Engineer: How can a helical binder fit a surface where acidic and basic side chains crowd around exposed backbone and small nonpolar patches? That is the problem at this site on bacterial pyridoxine/pyridoxamine 5'-phosphate oxidase.

The target sequence is: MSNDIFNQYGNDPITLFQTWYDEAAAQEPNDPEAICLATADKNGRPSARMVLLKECSPRGFKFHSNAHSHKGQDILDNPQVSFCLYWKSTRKQIRVSGTVQSVSSDESDAYFATRPRARAIGAWASQQSQGFDHEDDLAKAVAFYEDKFKDVDVIPRPDYWQGFLIVPDSIEFWIGNKDRLHTRFIYHRENTDIAAEDCWQARWLYP

The starting minibinder, 68 residues long, is: MSDRPLTLREFSVEISDRDFKIRRLIYRLIRMGGSNSEEARETREELRNVIASMERLLRRLAASLARQ

Co-folded model of the target and the binder:
Amino acid sequence: MSNDIFNQYGNDPITLFQTWYDEAAAQEPNDPEAICLATADKNGRPSARMVLLKECSPRGFKFHSNAHSHKGQDILDNPQVSFCLYWKSTRKQIRVSGTVQSVSSDESDAYFATRPRARAIGAWASQQSQGFDHEDDLAKAVAFYEDKFKDVDVIPRPDYWQGFLIVPDSIEFWIGNKDRLHTRFIYHRENTDIAAEDCWQARWLYP
Amino acid sequence: MSDRPLTLREFSVEISDRDFKIRRLIYRLIRMGGSNSEEARETREELRNVIASMERLLRRLAASLARQ
């Protein structure tokens, strides 16, 4: 029953995610925001890779990618995604299912403007080095864009560098217990509109 | 281009995203222990940039409240 889980873990799984993230960030060796993102093509063939979550809010979870990548192409053809992460230090796992969408150009610009200058240059240089024949081709591209933008205070975002928002409809929380059965519970919702209130329902799961 | 005022719910979302990023960057710096590595310098730069972004957002919120 949702009420029992709500009394113990709260009624907002995004807040719970952030609480578990803070606990893990204090203990993990690095990259507690690393997730294994699963995408599928239009025929349902899955693929997965690690990405870093960059932002988190009631809207969901954001990461950035080159829109021309294989991951970006999968998302255009099939917006259904899931991700999993596991923190060994706290013995906690989170599984998320939902849909992914591109964020607005304004939102992508705002995030890009917060990147360190070296990474902003790297985003431009990476476009030219999608397969390079010589080891120093990347270094040459970096030098080119460093020179191109040397007098520019805020480096503009390249159009292929985009933010993606994972809008969750399902978030499962798992706690590994060394000497007893694992704890599992799941939040789910049918309405993902951020303006809707009290939309999550929760239930326990058997291990 | 959307220059419309944000709603309070939209402000809450934008603040939450920046708060998450700030906390992530702070935890990274804590783990680096005051290092002067390239990674540490980039992390401090990114954190300063996010702080500036949050300041701009909060000024927009204050302006929005004054119009009420």

Analyst: Every structure and outcome here comes from computed predictions of the interface, with no measured affinity behind it. Each trial is compared with the current lead, the best design so far.

Engineer: What happens with Arg9→Tyr, Phe20→Asp and Arg31→Leu, all in the binder's first helix?

Analyst: Predicted binding is greatly reduced, and no reliable pose emerges. Originally, Arg9 forms a salt bridge with target Glu197, Phe20 rests against target Tyr21 and the Lys54–Cys56 strand, and Arg31 hydrogen-bonds to a target loop. Burying a carboxylate in place of the ring is probably costly, though all three substitutions could contribute.

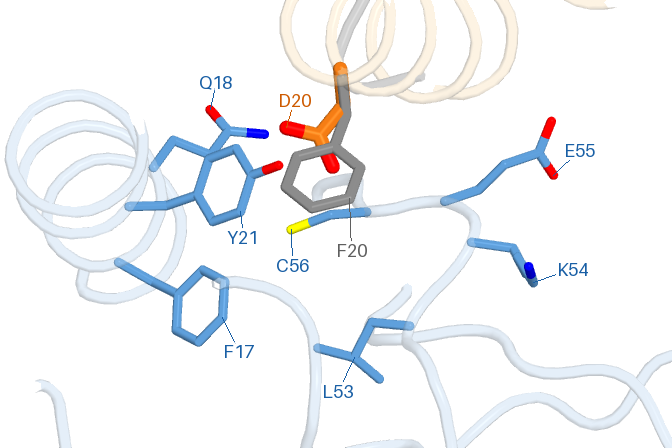
Phe20→Asp on the earlier pose near target Tyr21 and Cys56, with the old side chain gray, the new one orange and target residues blue. These views use one predicted model apiece and draw its polar contacts as dashes; the text counts only contacts that most of the models share.

Engineer: What about Ser12→Val, with Glu42→Val in the second helix?

Analyst: Predicted affinity rises sharply, making this the current lead. Ser12 has no steady partner, whereas Val12 meets target Pro58. Val42 gives up a salt bridge to target Arg119 but lies against that residue and Pro116. Added nonpolar contact may explain the gain, but neither valine can be credited alone.

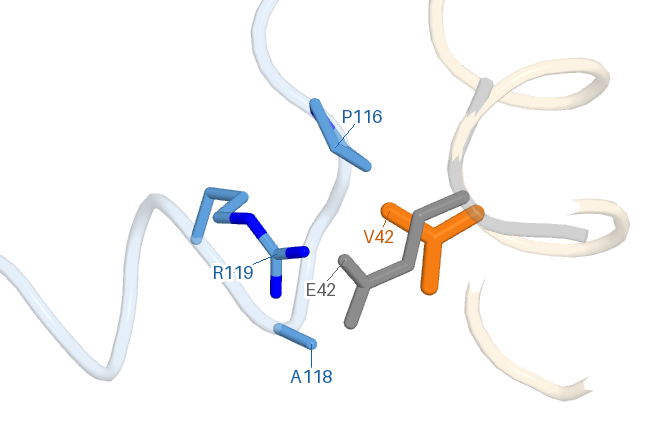
Glu42→Val beside target Pro116, Ala118 and Arg119.

Engineer: How do Val13→Asn, Asp17→Lys and Asn49→Ser fare?

Analyst: Predicted affinity falls steeply, and the binder cannot be placed with confidence. In the current lead, Val13 touches target Ser57, Arg59 and Ile194, Asp17 pairs with target Lys62, and Asn49 hydrogen-bonds to the backbone of target Thr114 and Arg115. One plausible cost is that Lys17 turns attraction into repulsion.

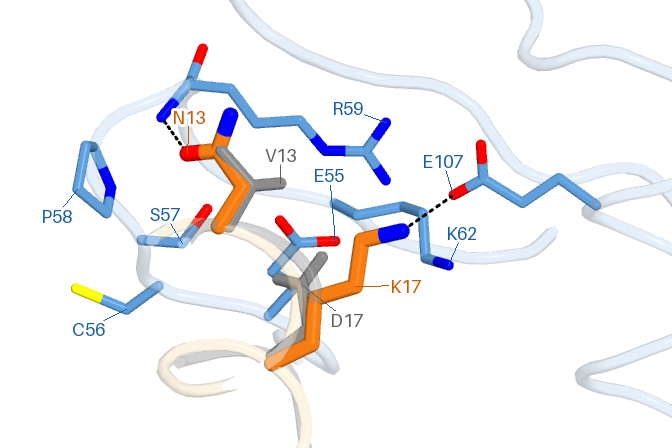
Asp17→Lys and Val13→Asn near target Glu55, Arg59 and Lys62.

Engineer: And Asp17→Glu with Arg24→His?

Analyst: Predicted binding is much reduced. Glu17 keeps the salt bridge to target Lys62 and adds one to Arg59, but loses the hydrogen bonds to target Cys56. His24 bonds to target Tyr21, where arginine reaches target Tyr111 and the Lys54 backbone. Those backbone bonds may be worth more than an extra charge pair.

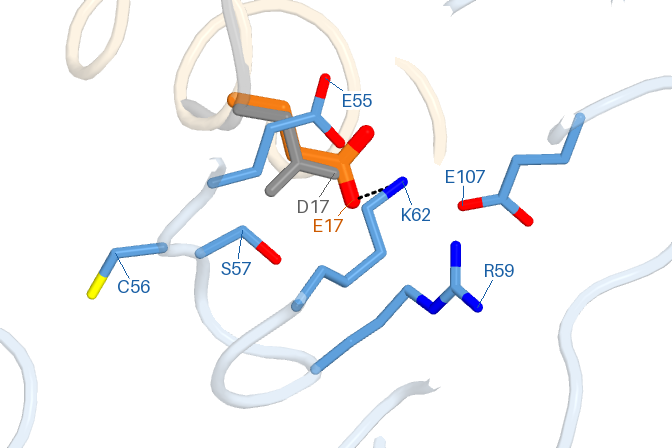
Asp17→Glu among target Cys56, Arg59 and Lys62.

Engineer: What comes of Arg9→Asp and Val50→Leu?

Analyst: Predicted affinity drops a long way, leaving no dependable pose. Aspartate would put a negative charge where Arg9 pairs with target Glu197. Val50 only grazes target Thr114, and the effect of enlarging it cannot be separated out.

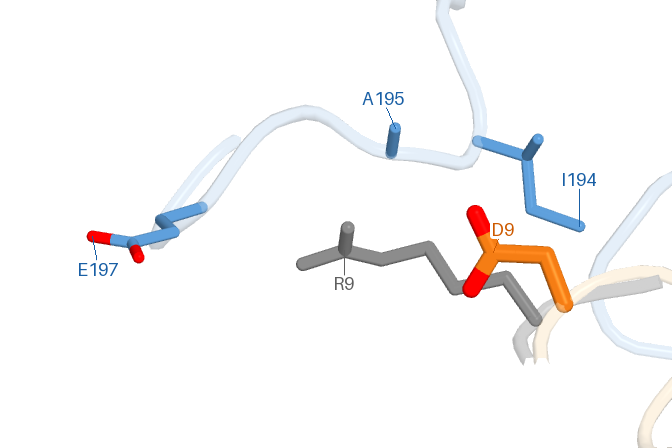
Arg9→Asp near target Ile194, Ala195 and Glu197.

Engineer: Suppose the substitutions are Ser16→Phe and Glu46→Arg.

Analyst: Predicted binding is strongly reduced, and the pose is uncertain. Ser16 sits against target Ser57, where a phenyl ring may be too bulky. Glu46 touches target Pro116, in an arginine-rich stretch that could repel another positive charge.

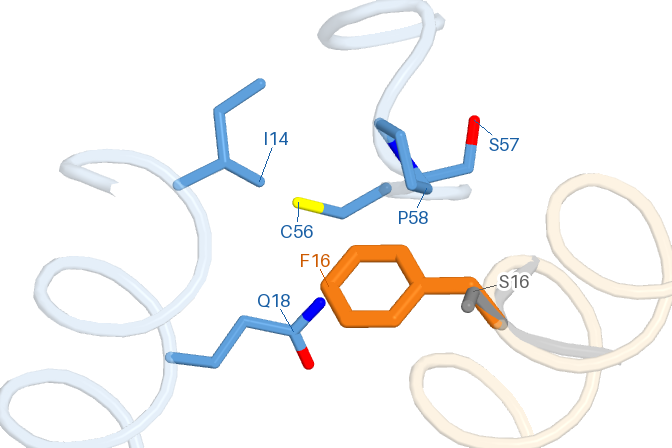
Ser16→Phe overlaid on the earlier pose, near target Gln18, Ser57 and Pro58.

Engineer: What do Arg9→Phe, Phe20→Trp and Glu45→Lys do?

Analyst: They lower predicted affinity severely, with no trustworthy placement. Phenylalanine cannot replace the salt bridge to target Glu197, and tryptophan may overfill the space beside target Tyr21. Glu45 contacts target Pro116 and hydrogen-bonds to the Arg117 backbone, a role lysine seems poorly suited to.

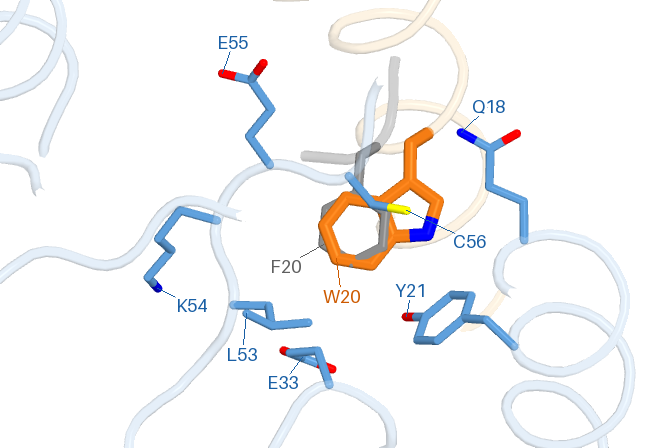
Phe20→Trp beside target Tyr21, Lys54 and Cys56.

Engineer: How about Arg9→Trp, Phe20→Leu and Arg24→Tyr?

Analyst: Predicted binding is again greatly reduced. With no credible pose, the reasons are inferences: the variant removes the charge facing target Glu197, the ring against target Tyr21, and the arginine that bonds to target Lys54 and Tyr111.

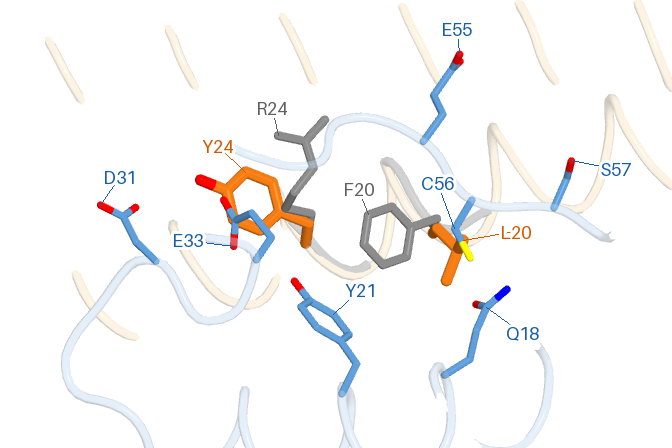
Phe20→Leu and Arg24→Tyr on the earlier pose, near target Tyr21, Glu33 and Glu55.

Engineer: And Phe20→Thr, Arg23→Asn and Ser53→His?

Analyst: Predicted affinity falls heavily, and the binder's position is unresolved. Threonine would cover less of the target strand than Phe20. Asparagine lacks the reach and charge with which Arg23 engages target Gln18 and Asp22. Ser53 only brushes target Thr114, so its part is unclear.

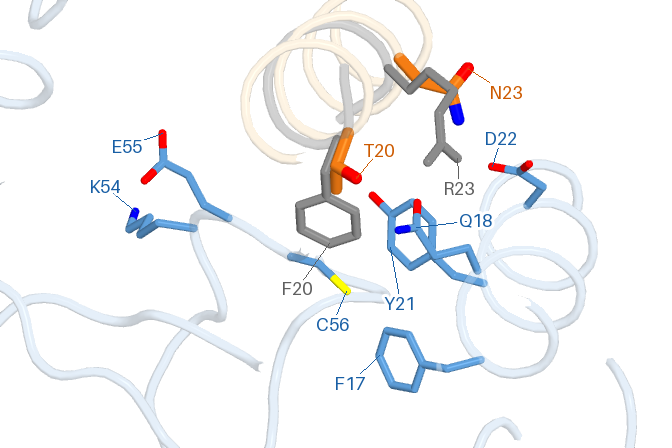
Phe20→Thr and Arg23→Asn on the earlier pose, near target Gln18, Tyr21 and Asp22.

Engineer: What follows from Asp17→Ala, Lys21→Arg and Arg28→Glu?

Analyst: Predicted binding is improved, and all three enter the current lead. Arg21 keeps lysine's hydrogen bond to target Thr114 and adds one to Tyr111, as its branched guanidinium group allows. Ala17 loses the bonds to target Cys56 and Lys62 but removes a negative charge near Glu55 and Glu107. Glu28 trades a salt bridge with target Glu33 for a like-charge approach, which does not explain a gain. Arg21 is a plausible contributor, but is not isolated.

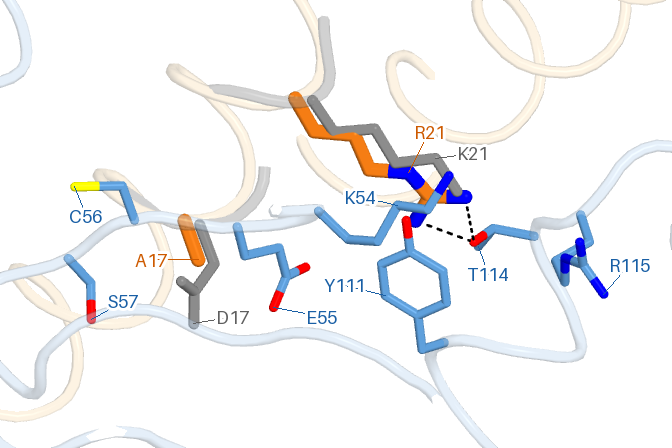
Asp17→Ala and Lys21→Arg near target Glu55, Tyr111 and Thr114.

Engineer: How does a trial of Ser16→His, Glu28→Trp and Glu45→Asp compare?

Analyst: Predicted affinity falls. His16 adds contact with target Pro58, and Trp28 removes the like charge near target Glu33 while just skimming Asp31. Asp45, however, loses the bond to the target Arg117 backbone and scarcely reaches Pro116, suggesting that glutamate's length matters there.

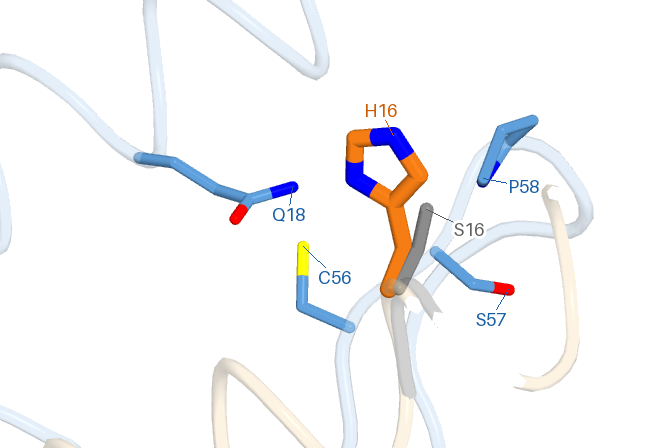
Ser16→His beside target Ser57 and Pro58.

Engineer: What about Phe20→Leu with Glu28→Asp?

Analyst: Predicted binding is reduced. Leu20 still meets target Tyr21, Glu55 and Cys56 but no longer Gln18 or Lys54, and binder Arg23 and Arg24 lose their hydrogen bonds to those same residues. Asp28 remains near target Glu33, so the missing ring seems the likelier cause.

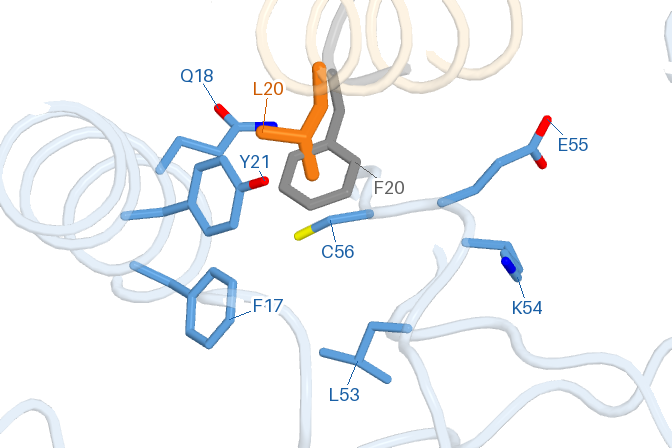
Phe20→Leu among target Gln18, Tyr21, Lys54 and Cys56.

Engineer: And Ala17→His, Val42→Met and Asn49→His?

Analyst: Predicted affinity declines. His17 adds hydrogen bonds to target Cys56 and Ser57, Met42 extends to target Ala118, and His49 gains a bond to the target Arg115 backbone. Binder Val13 loses touch with target Pro58, but overall the contacts do not explain this result.

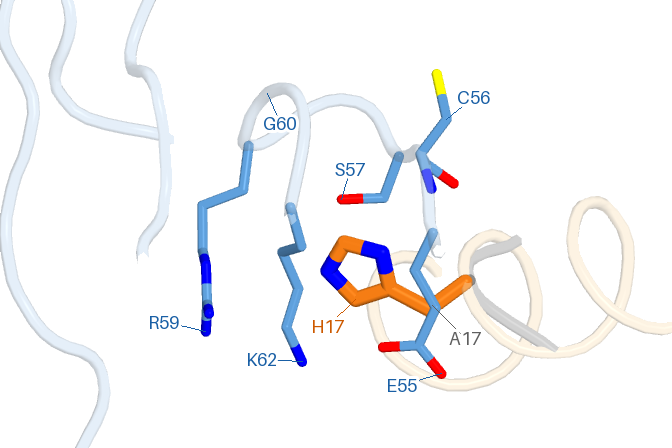
Ala17→His near target Cys56, Ser57 and Lys62.

Engineer: What happens with Ala17→Asp and Val42→Glu, both starting residues?

Analyst: Predicted binding is improved, and this becomes the current lead. Asp17 regains its bonds to the target Cys56 backbone and its salt bridge to Lys62. Glu42 pairs with target Arg119 while lying against Pro116 and Ala118. The earlier gains may therefore have come from the substitutions accompanying Ala17 and Val42, although this pair does not separate the two positions.

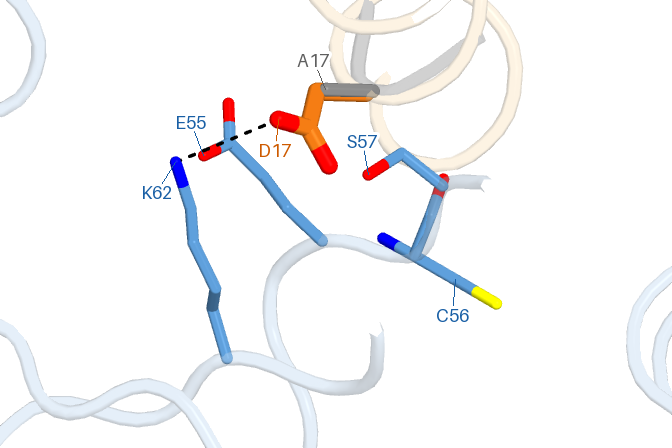
Ala17→Asp beside target Glu55, Cys56 and Lys62.

Engineer: How do Arg9→Glu and Asp17→Ser fare?

Analyst: Predicted affinity falls. Glu9 has no steady partner, whereas arginine engages target Ala195 and Glu197. Ser17 still touches target Glu55 but loses the bonds to Cys56 and Lys62. Either missing charge pair could contribute.

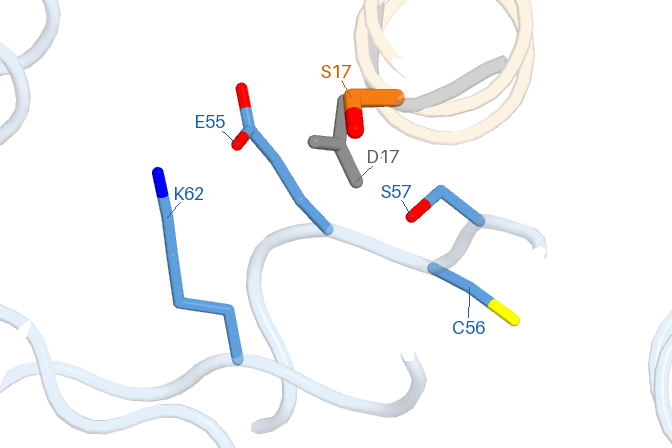
Asp17→Ser near target Glu55, Cys56 and Lys62.

Engineer: What about Arg9→Phe, Arg21→Asn and Glu45→Asn?

Analyst: Predicted binding is greatly reduced. Phe9 touches target Pro58 and Ala195 but forfeits the salt bridge. Asn21 bonds to the target Lys54 backbone instead of Tyr111 and Thr114, and Asn45 makes no lasting contact. These neutral replacements apparently cannot stand in for the longer-reaching charged groups.

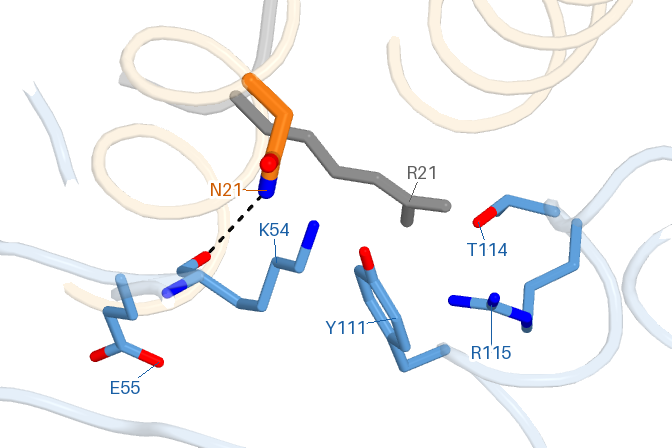
Arg21→Asn among target Lys54, Tyr111 and Thr114.

Engineer: Which design is best overall?

Analyst: The one with Asp17 and Glu42 restored. It differs from the start by Ser12→Val, Lys21→Arg and Arg28→Glu, with much improved predicted binding and a confidently modelled interface.

Its sequence is: MSDRPLTLREFVVEISDRDFRIRRLIYELIRMGGSNSEEARETREELRNVIASMERLLRRLAASLARQ

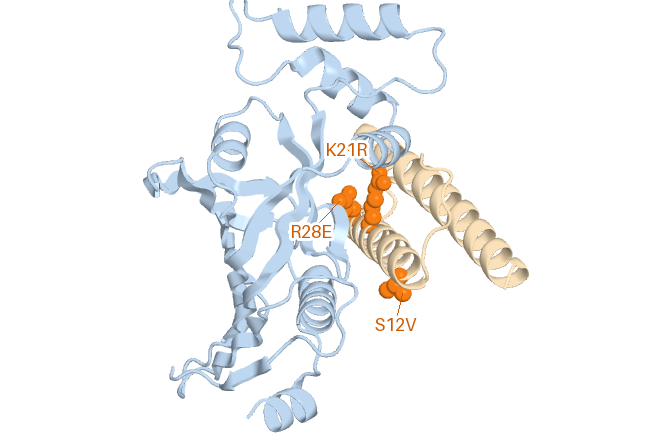
The whole complex, with the target pale blue, the binder pale orange and side chains that differ from the start as orange spheres.

Engineer: What does this target want from a binder?

Analyst: The predictions favor an aromatic centre surrounded by well-placed charges. On the first helix, that means Phe20 against target Tyr21 and the neighbouring strand, and a short acid at binder position 17 for target Cys56 and Lys62. Arginines suit binder positions 9, 21, 23 and 24, reaching target Glu197, Tyr111, Asp22 and the Lys54 backbone respectively. On the second helix, they favor glutamates at 42 and 45, facing target Pro116 through Arg119. Val12 and Glu28 are retained, but neither has a clear favorable contact in the final model.

They disfavor charge reversal at binder positions 9, 17 or 45, resizing Phe20, adding bulk at 16, and shortening 21 or 45. Because every trial combines substitutions, each of these preferences remains an inference.